# Designing a minibinder against BH2346

The starting design is a 68-residue minibinder whose two helices lie along a largely helical face of BH2346, a protein from Bacillaceae.

Target: MDYSSKISSLTSEINQLNSVIREVSRNREELAHARYKLLNKKGDLASDARWIHEPENGHDQSRGVISSEHDDARNSIERAYADSPKQIQEMIDAIDQERNRLSREIDHKRASIASRRSRITALKAKQRLHDQKG

Starting binder: MPSESTRSRVERYKEKVDELIAALRAVLRALRRMTRSSSSSDDREAYRRFIRKVKRLILVLELFRSEV

This is the structural model for those sequences.
């Protein structure tokens, strides 16, 4: 009885699983880099937002009805500064969840490789026994 | 002469948003590469969902930029 075809098939599956693990690991690393960039920009915006709340010294429009247009513009920029970091944080959280999913996928594939290696070892032992019988 | 304080605050915001949008477009390029290189349909779908989220955030930031 010849087990070599099954051993070859399992070896090929292990090679495919290792290739996927390398791909997923690269992708997890790229998500970490993306997260770092977003965290830096969130910090930049949060730091700059403090200047938006300083009192206006723009006294050129002191008593005009036109003041309502300036209030609308100031309200718009205050909303933008307040909301932008929240939107960025939601993306960071989504990236963290995806990185965790990729880590679990790698762990599952490593377990699948270990199972296949065990089966190959058993089949090789059976092959040696059959070869001795002749 | 118009108030420099108000103009300066708007200009600083626009500059920061432009930098953020550029960083988000770099993230978008990375996600597109990960989608193309992925052999798993589940992974490709997850990256496409992220692409949609990044595009949505860019649109929201562009709206904020246009309103100031």
């Amino acid at each position: 009885m010849d087990y070599s075809s099954k051993i070859s098939s399992l070896t090929s599956e292990i090679n495919q699983l290792n290739s996927v693990i390398r791909e997923v690991s690269r992708n997890r690393e790229e998500l970490a880099h993306a997260r770092y960039k977003l965290l830096n920009k969130k910090g930049d915006l949060a730091s700059d937002a403090r200047w938006i709340h300083e009192p206006e010294n723009g006294h050129d429009q002191s008593r005009g009805v036109i003041s309502s247009e300036h209030d609308d513009a100031r309200n718009s920029i205050e909303r933008a500064y307040a909301d932008s970091p929240k939107q960025i944080q939601e993306m960071i959280d989504a990236i963290d969840q995806e990185r965790n999913r990729l880590s679990r996928e790698i762990d599952h594939k490593r377990a699948s490789i270990a199972s296949r290696r065990s089966r190959i070892t058993a089949l090789k032992a059976k092959q040696r026994l059959h070869d001795q019988k002749g | 002469m118009p108030s420099e304080s108000t103009r300066s605050r708007v200009e600083r915001y626009k500059e920061k948003v432009d930098e953020l949008i550029a960083a988000l477009r770099a993230v978008l390029r990375a996600l597109r590469r990960m989608t193309r290189s992925s052999s798993s349909s589940d992974d490709r779908e997850a990256y496409r969902r992220f692409i949609r989220k990044v595009k949505r955030l860019i649109l929201v930031l562009e709206l904020f930029r246009s309103e100031v």

On the binder's first helix, Y13 rests against target I77, A80 and Y81, while L20, L24, V27 and M34 continue the nonpolar stripe. The second helix contributes F50, V54, L57 and F64. Salt bridges include binder E19 with target K41 and binder D43 with target R101.

All structures and outcomes here come from computer prediction, and real binding may differ. Each step alters the baseline, the best design so far, which is initially the starting binder.

## Step 1: M34->L

The variant is predicted to bind far worse. Binder M34 lies against target N27 and L31, and with leucine no reliable binding arrangement emerges. Both are hydrophobic, so methionine's longer, unbranched shape may be what matters.

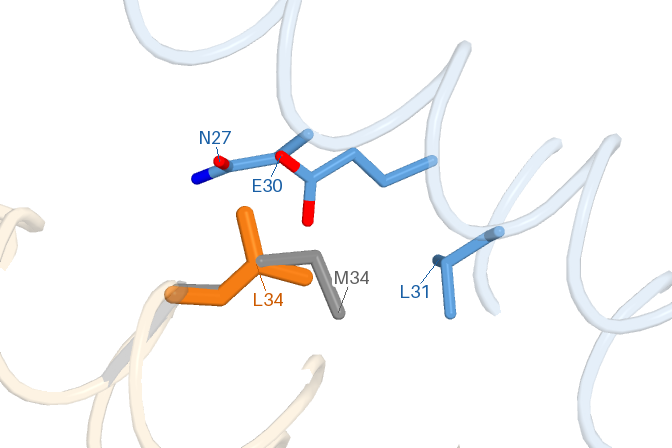
M34->L is overlaid on the baseline pose near target N27, E30 and L31, with the old side chain gray, the new one orange and target residues blue. The close-ups each come from a single predicted structure, whose polar contacts are dashed; the text goes by what most predictions agree on, which may be fewer bonds.

## Step 2: E67->G

Predicted binding is much worse. Binder E67, at the end of the second helix, only grazes target S76, yet the glycine variant cannot be placed with confidence. So slight a contact does not explain the loss.

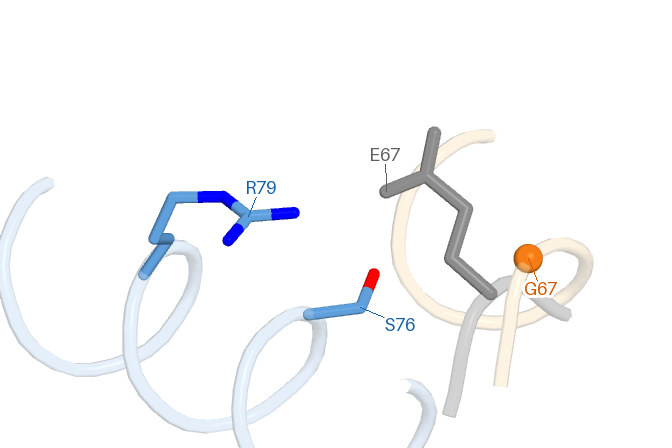
E67->G is shown beside target S76 and R79.

## Step 3: V54->N

This replacement is also predicted to bind far worse. Binder V54, midway along the second helix, meets target M91. Asparagine leaves the placement uncertain, plausibly because its polar amide is a poor partner for methionine.

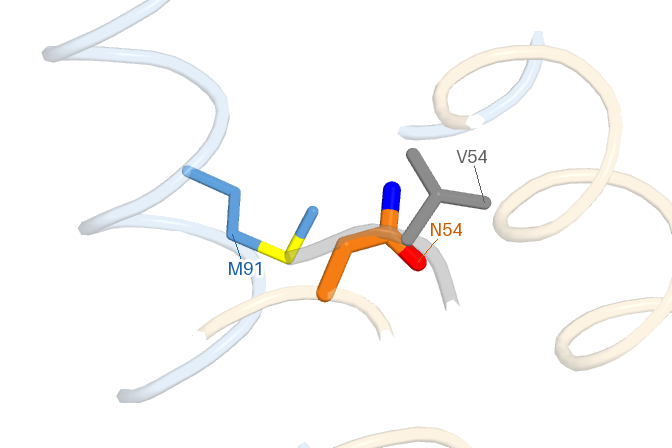
V54->N is shown beside target M91.

## Step 4: F50->G

With glycine here, the design is predicted to bind much worse. Binder F50 covers target A94, I95 and E98, whereas the variant has no dependable pose. Removing the whole side chain probably leaves a gap and loosens the second helix.

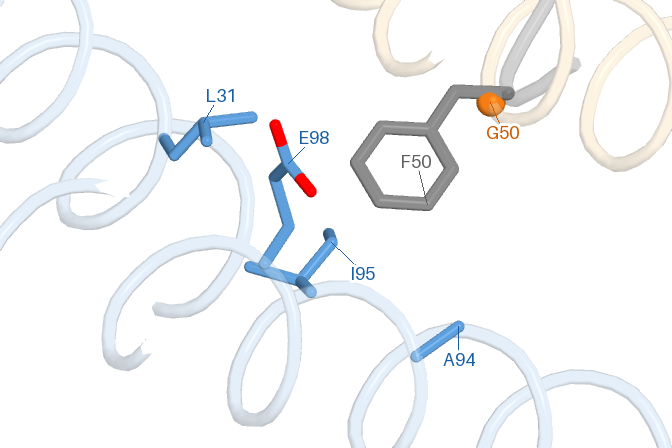
F50->G is overlaid on the baseline pose near target L31, A94, I95 and E98.

## Step 5: Y13->V and E19->W

Together these are predicted to bind far worse. Valine removes the ring that meets target I77, A80 and Y81, and tryptophan removes the charge that pairs with target K41. The complex becomes uncertain, and either replacement could be responsible.

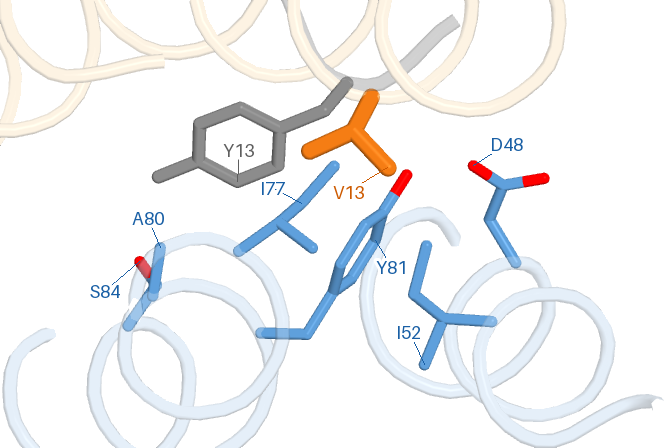
Y13->V is overlaid on the baseline pose near target I77, A80, Y81 and S84.

## Step 6: E67->A

Alanine, like glycine, is predicted to bind much worse. The light touch on target S76 again gives way to an unresolved arrangement. Since alanine favors helices, glycine's flexibility is unlikely to be the whole explanation at this position.

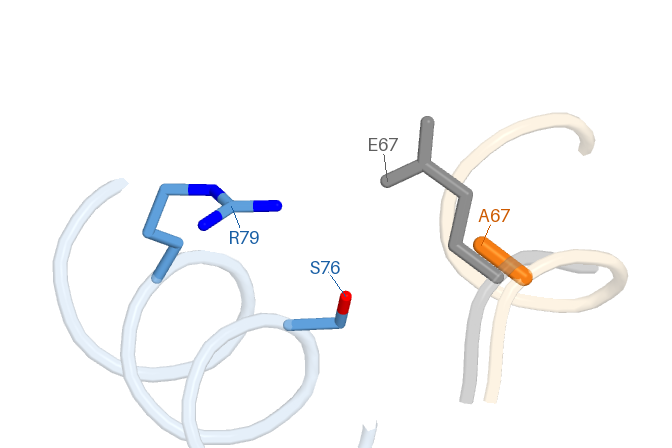
E67->A is overlaid on the baseline pose near target S76 and R79.

## Step 7: T6->D and K16->Y

The pair is predicted to bind far worse. Binder T6 hydrogen-bonds to target E56, and binder K16 leans on target L45. Aspartate could repel E56 and tyrosine could crowd its surroundings, but the variant has no trustworthy pose and the effects cannot be separated.

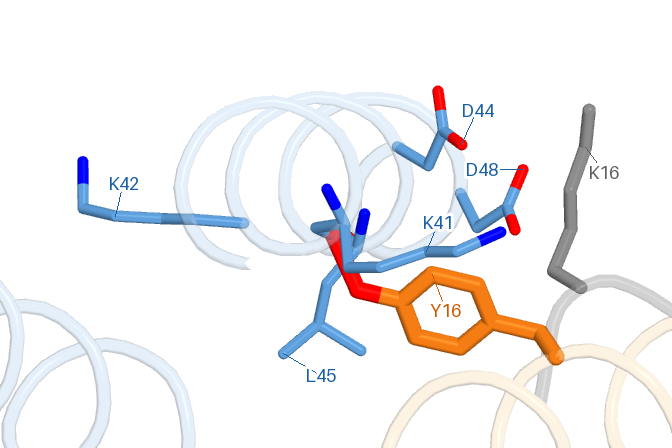
K16->Y is shown among target K41, D44, L45 and D48.

## Step 8: S3->T

This variant is predicted to bind better. Binder S3, in the N-terminal loop, only brushes target E56 and D60. Threonine hydrogen-bonds to the backbone of target P55 and nestles against P55, E56 and N57, while binder T6 gains contact with target A73. The added methyl group may help seat the hydroxyl against this target loop. S3->T joins the baseline.

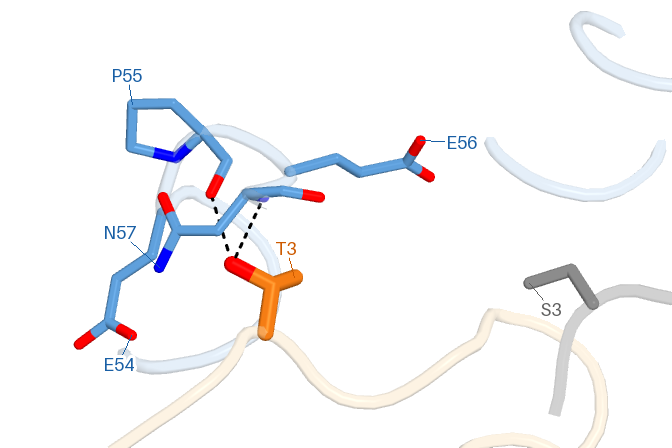
S3->T is shown near target P55, E56 and N57, with the old binder overlaid on the new pose.

## Step 9: Y13->D

The design is predicted to bind far worse. In the baseline, binder Y13 sits among target L45, I77, A80 and Y81 and hydrogen-bonds to S84. With aspartate, no convincing complex forms. Like valine earlier, it probably cannot fill this mostly hydrophobic site, and it brings a charge as well.

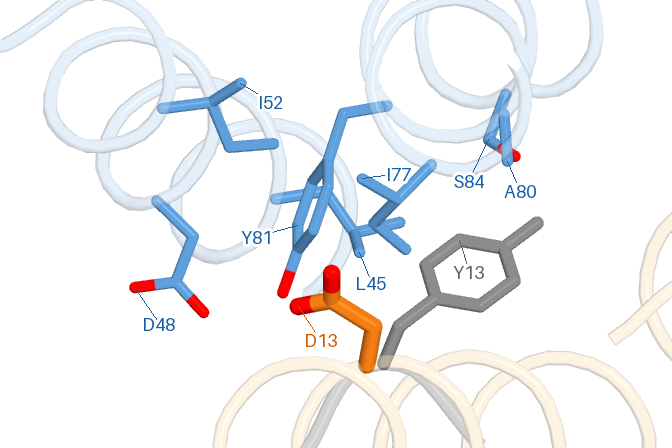
Y13->D is overlaid on the baseline pose near target L45, I77, A80, Y81 and S84.

## Step 10: E67->F

Predicted binding is again much worse. Binder E67 now makes a backbone hydrogen bond with target S76; phenylalanine instead contacts target I77, and the binder shifts. Binder V27 gains target I95, among other new contacts, but binder T3 loses target N57 and T6 loses A73. A new hydrophobic contact need not improve the whole interface.

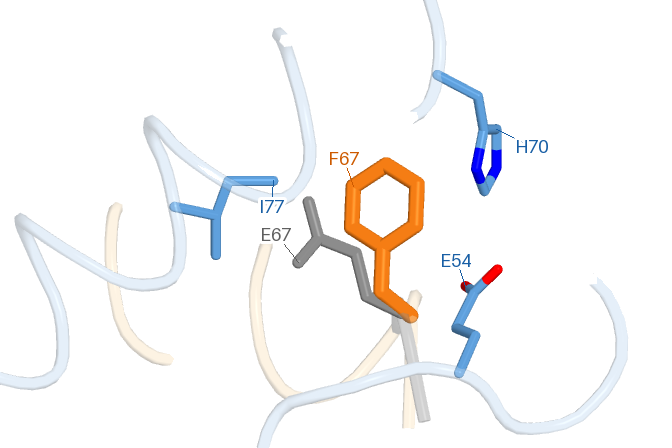
E67->F is shown near target E54, H70 and I77, with the old binder overlaid on the new pose.

## Step 11: S38->K

Lysine here is predicted to bind far worse. Binder S38, in the loop between the helices, sits at the edge of contact with target E23. A positive charge might seem to suit that glutamate, yet the variant finds no secure placement. The long side chain may fit the turn poorly, though the contacts do not settle this.

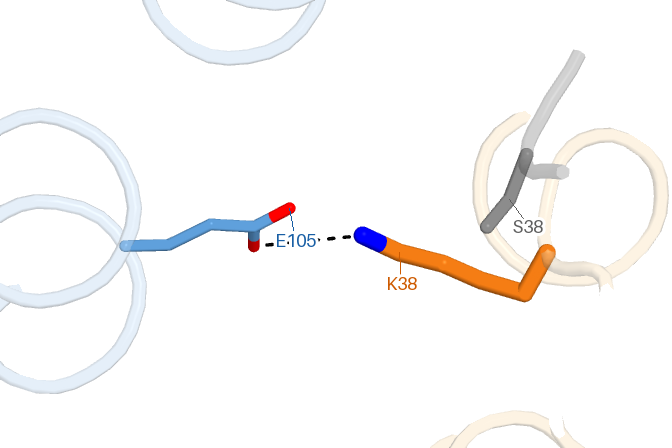
S38->K is shown beside target E105.

## Step 12: P2->M

This design is predicted to bind far better. Binder P2 has no consistent target contact, and methionine just reaches target A73. Elsewhere, binder Y13 gains a backbone hydrogen bond with target Y81, and binder S39 gains hydrogen bonds with target E23. Contacts of binder T3 with N57 and T6 with A73 disappear, as does a salt bridge from binder K16 to target D48.

The faint new touch hardly explains so large a gain; removing the rigid proline may let the binder settle differently. The baseline now carries P2->M and S3->T.

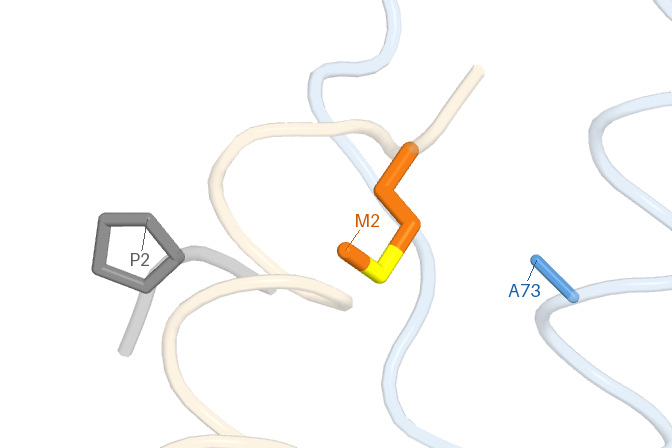
P2->M is shown beside target A73, with the old binder overlaid on the new pose.

## Step 13: R9->F and V68->I

The combination is predicted to bind much worse. Binder R9 lies against target W51 and I52 and hydrogen-bonds to the backbone of W51 and E54. Binder V68, at the C-terminus, touches target S76 and I77. The variant's position is unresolved. Phenylalanine cannot supply arginine's side-chain hydrogen bonds, making it a plausible cause, but neither replacement is tested alone.

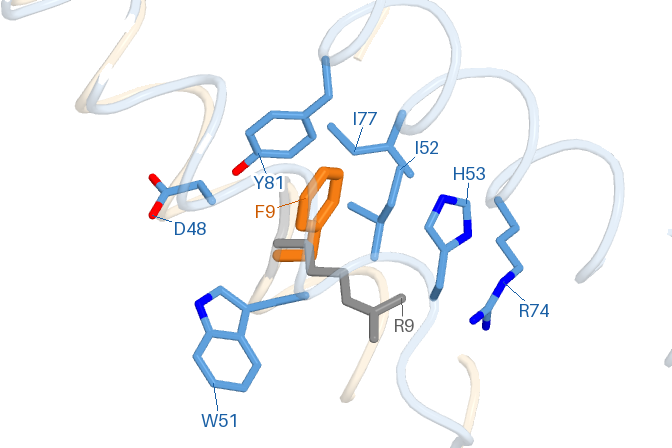
R9->F is overlaid on the baseline pose near target W51, I52, R74 and Y81.

## Step 14: S5->K and F50->I

These replacements are predicted to bind better. Binder S5 scarcely reaches target E56, whereas lysine lies against it, bringing a complementary charge. Binder F50 contacts target L31, M91, A94 and I95; isoleucine contacts E98 instead, and binder Y47 gains target E98 and L102.

Neither replacement can take sole credit, but position 50 evidently tolerates a smaller hydrophobic side chain in this setting. Both enter the baseline.

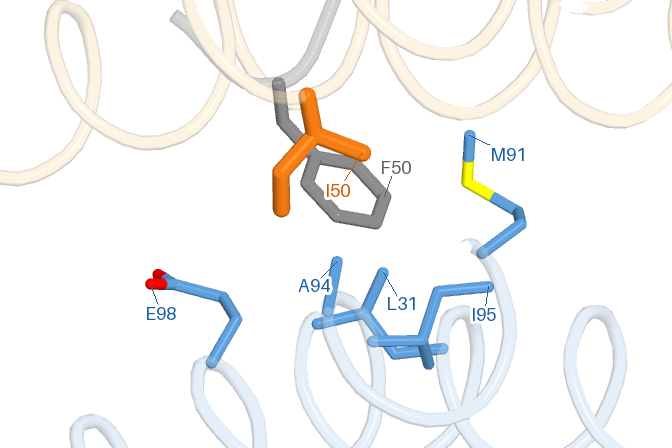
F50->I is shown among target L31, M91, A94, I95 and E98.

## Step 15: Y47->P

Proline is predicted to bind far worse. Binder Y47 hydrogen-bonds to target N27 and rests against N27, E98 and L102, while proline keeps only a marginal touch on E98. Binder M34 also loses target L31, and binder S39 loses a hydrogen bond to target E23. Loss of the ring and distortion of the second helix probably both contribute.

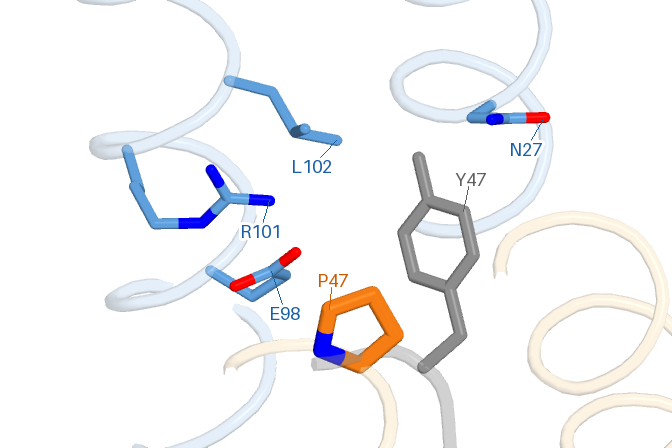
Y47->P is shown among target N27, E98, R101 and L102.

## Step 16: M34->L

On the current baseline, too, leucine is predicted to bind much worse. Binder M34 now spans target N27, E30 and L31, and replacing it again leaves the complex ill defined. The same result in two backgrounds strengthens the case for methionine's shape.

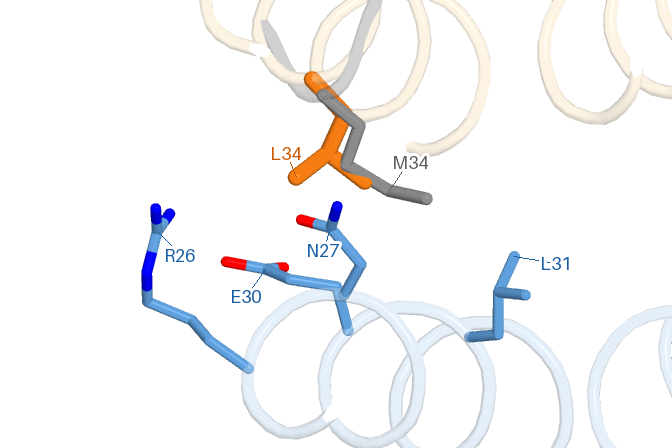
M34->L is overlaid on the baseline pose near target N27, E30 and L31.

## The final design and what the target wants

The best design comes from step 14 and carries P2->M, S3->T, S5->K and F50->I. It is predicted to bind far better than the start, with a confidently modelled interface.

Final binder: MMTEKTRSRVERYKEKVDELIAALRAVLRALRRMTRSSSSSDDREAYRRIIRKVKRLILVLELFRSEV

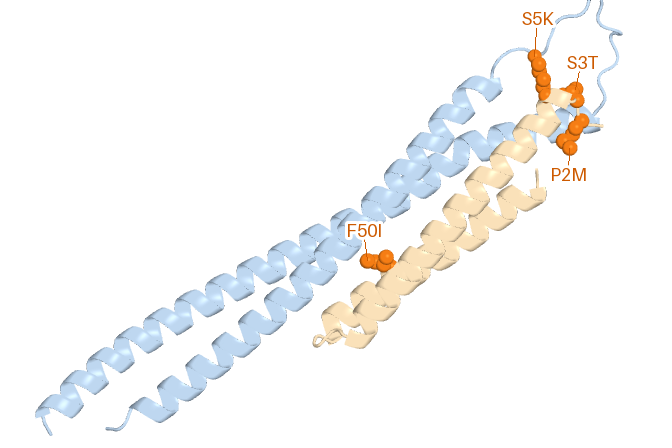
The final complex shows the target in pale blue, the binder in pale orange and the changed side chains as orange spheres.

The predictions favor a well-filled, largely hydrophobic stripe: binder Y13 among target L45, I77, A80 and Y81, flexible M34 against target L31, nonpolar V54 against target M91, and Y47 spanning target N27, E98 and L102. Position 50 accepts phenylalanine or, alongside K5, isoleucine.

At the binder's N-terminus, they favor methionine over proline at position 2 and threonine over serine at position 3. K5 and R9 offer positive charge near target E56, although neither contribution is isolated. Binder S38, which finally hydrogen-bonds to target E23, and E67, beside target S76, are best retained, even though their starting contacts look minor.

The predictions disfavor glycine or proline at the tested helical sites, small polar or charged residues at binder positions 13 and 54, leucine at 34, lysine at 38, and alanine or phenylalanine at 67.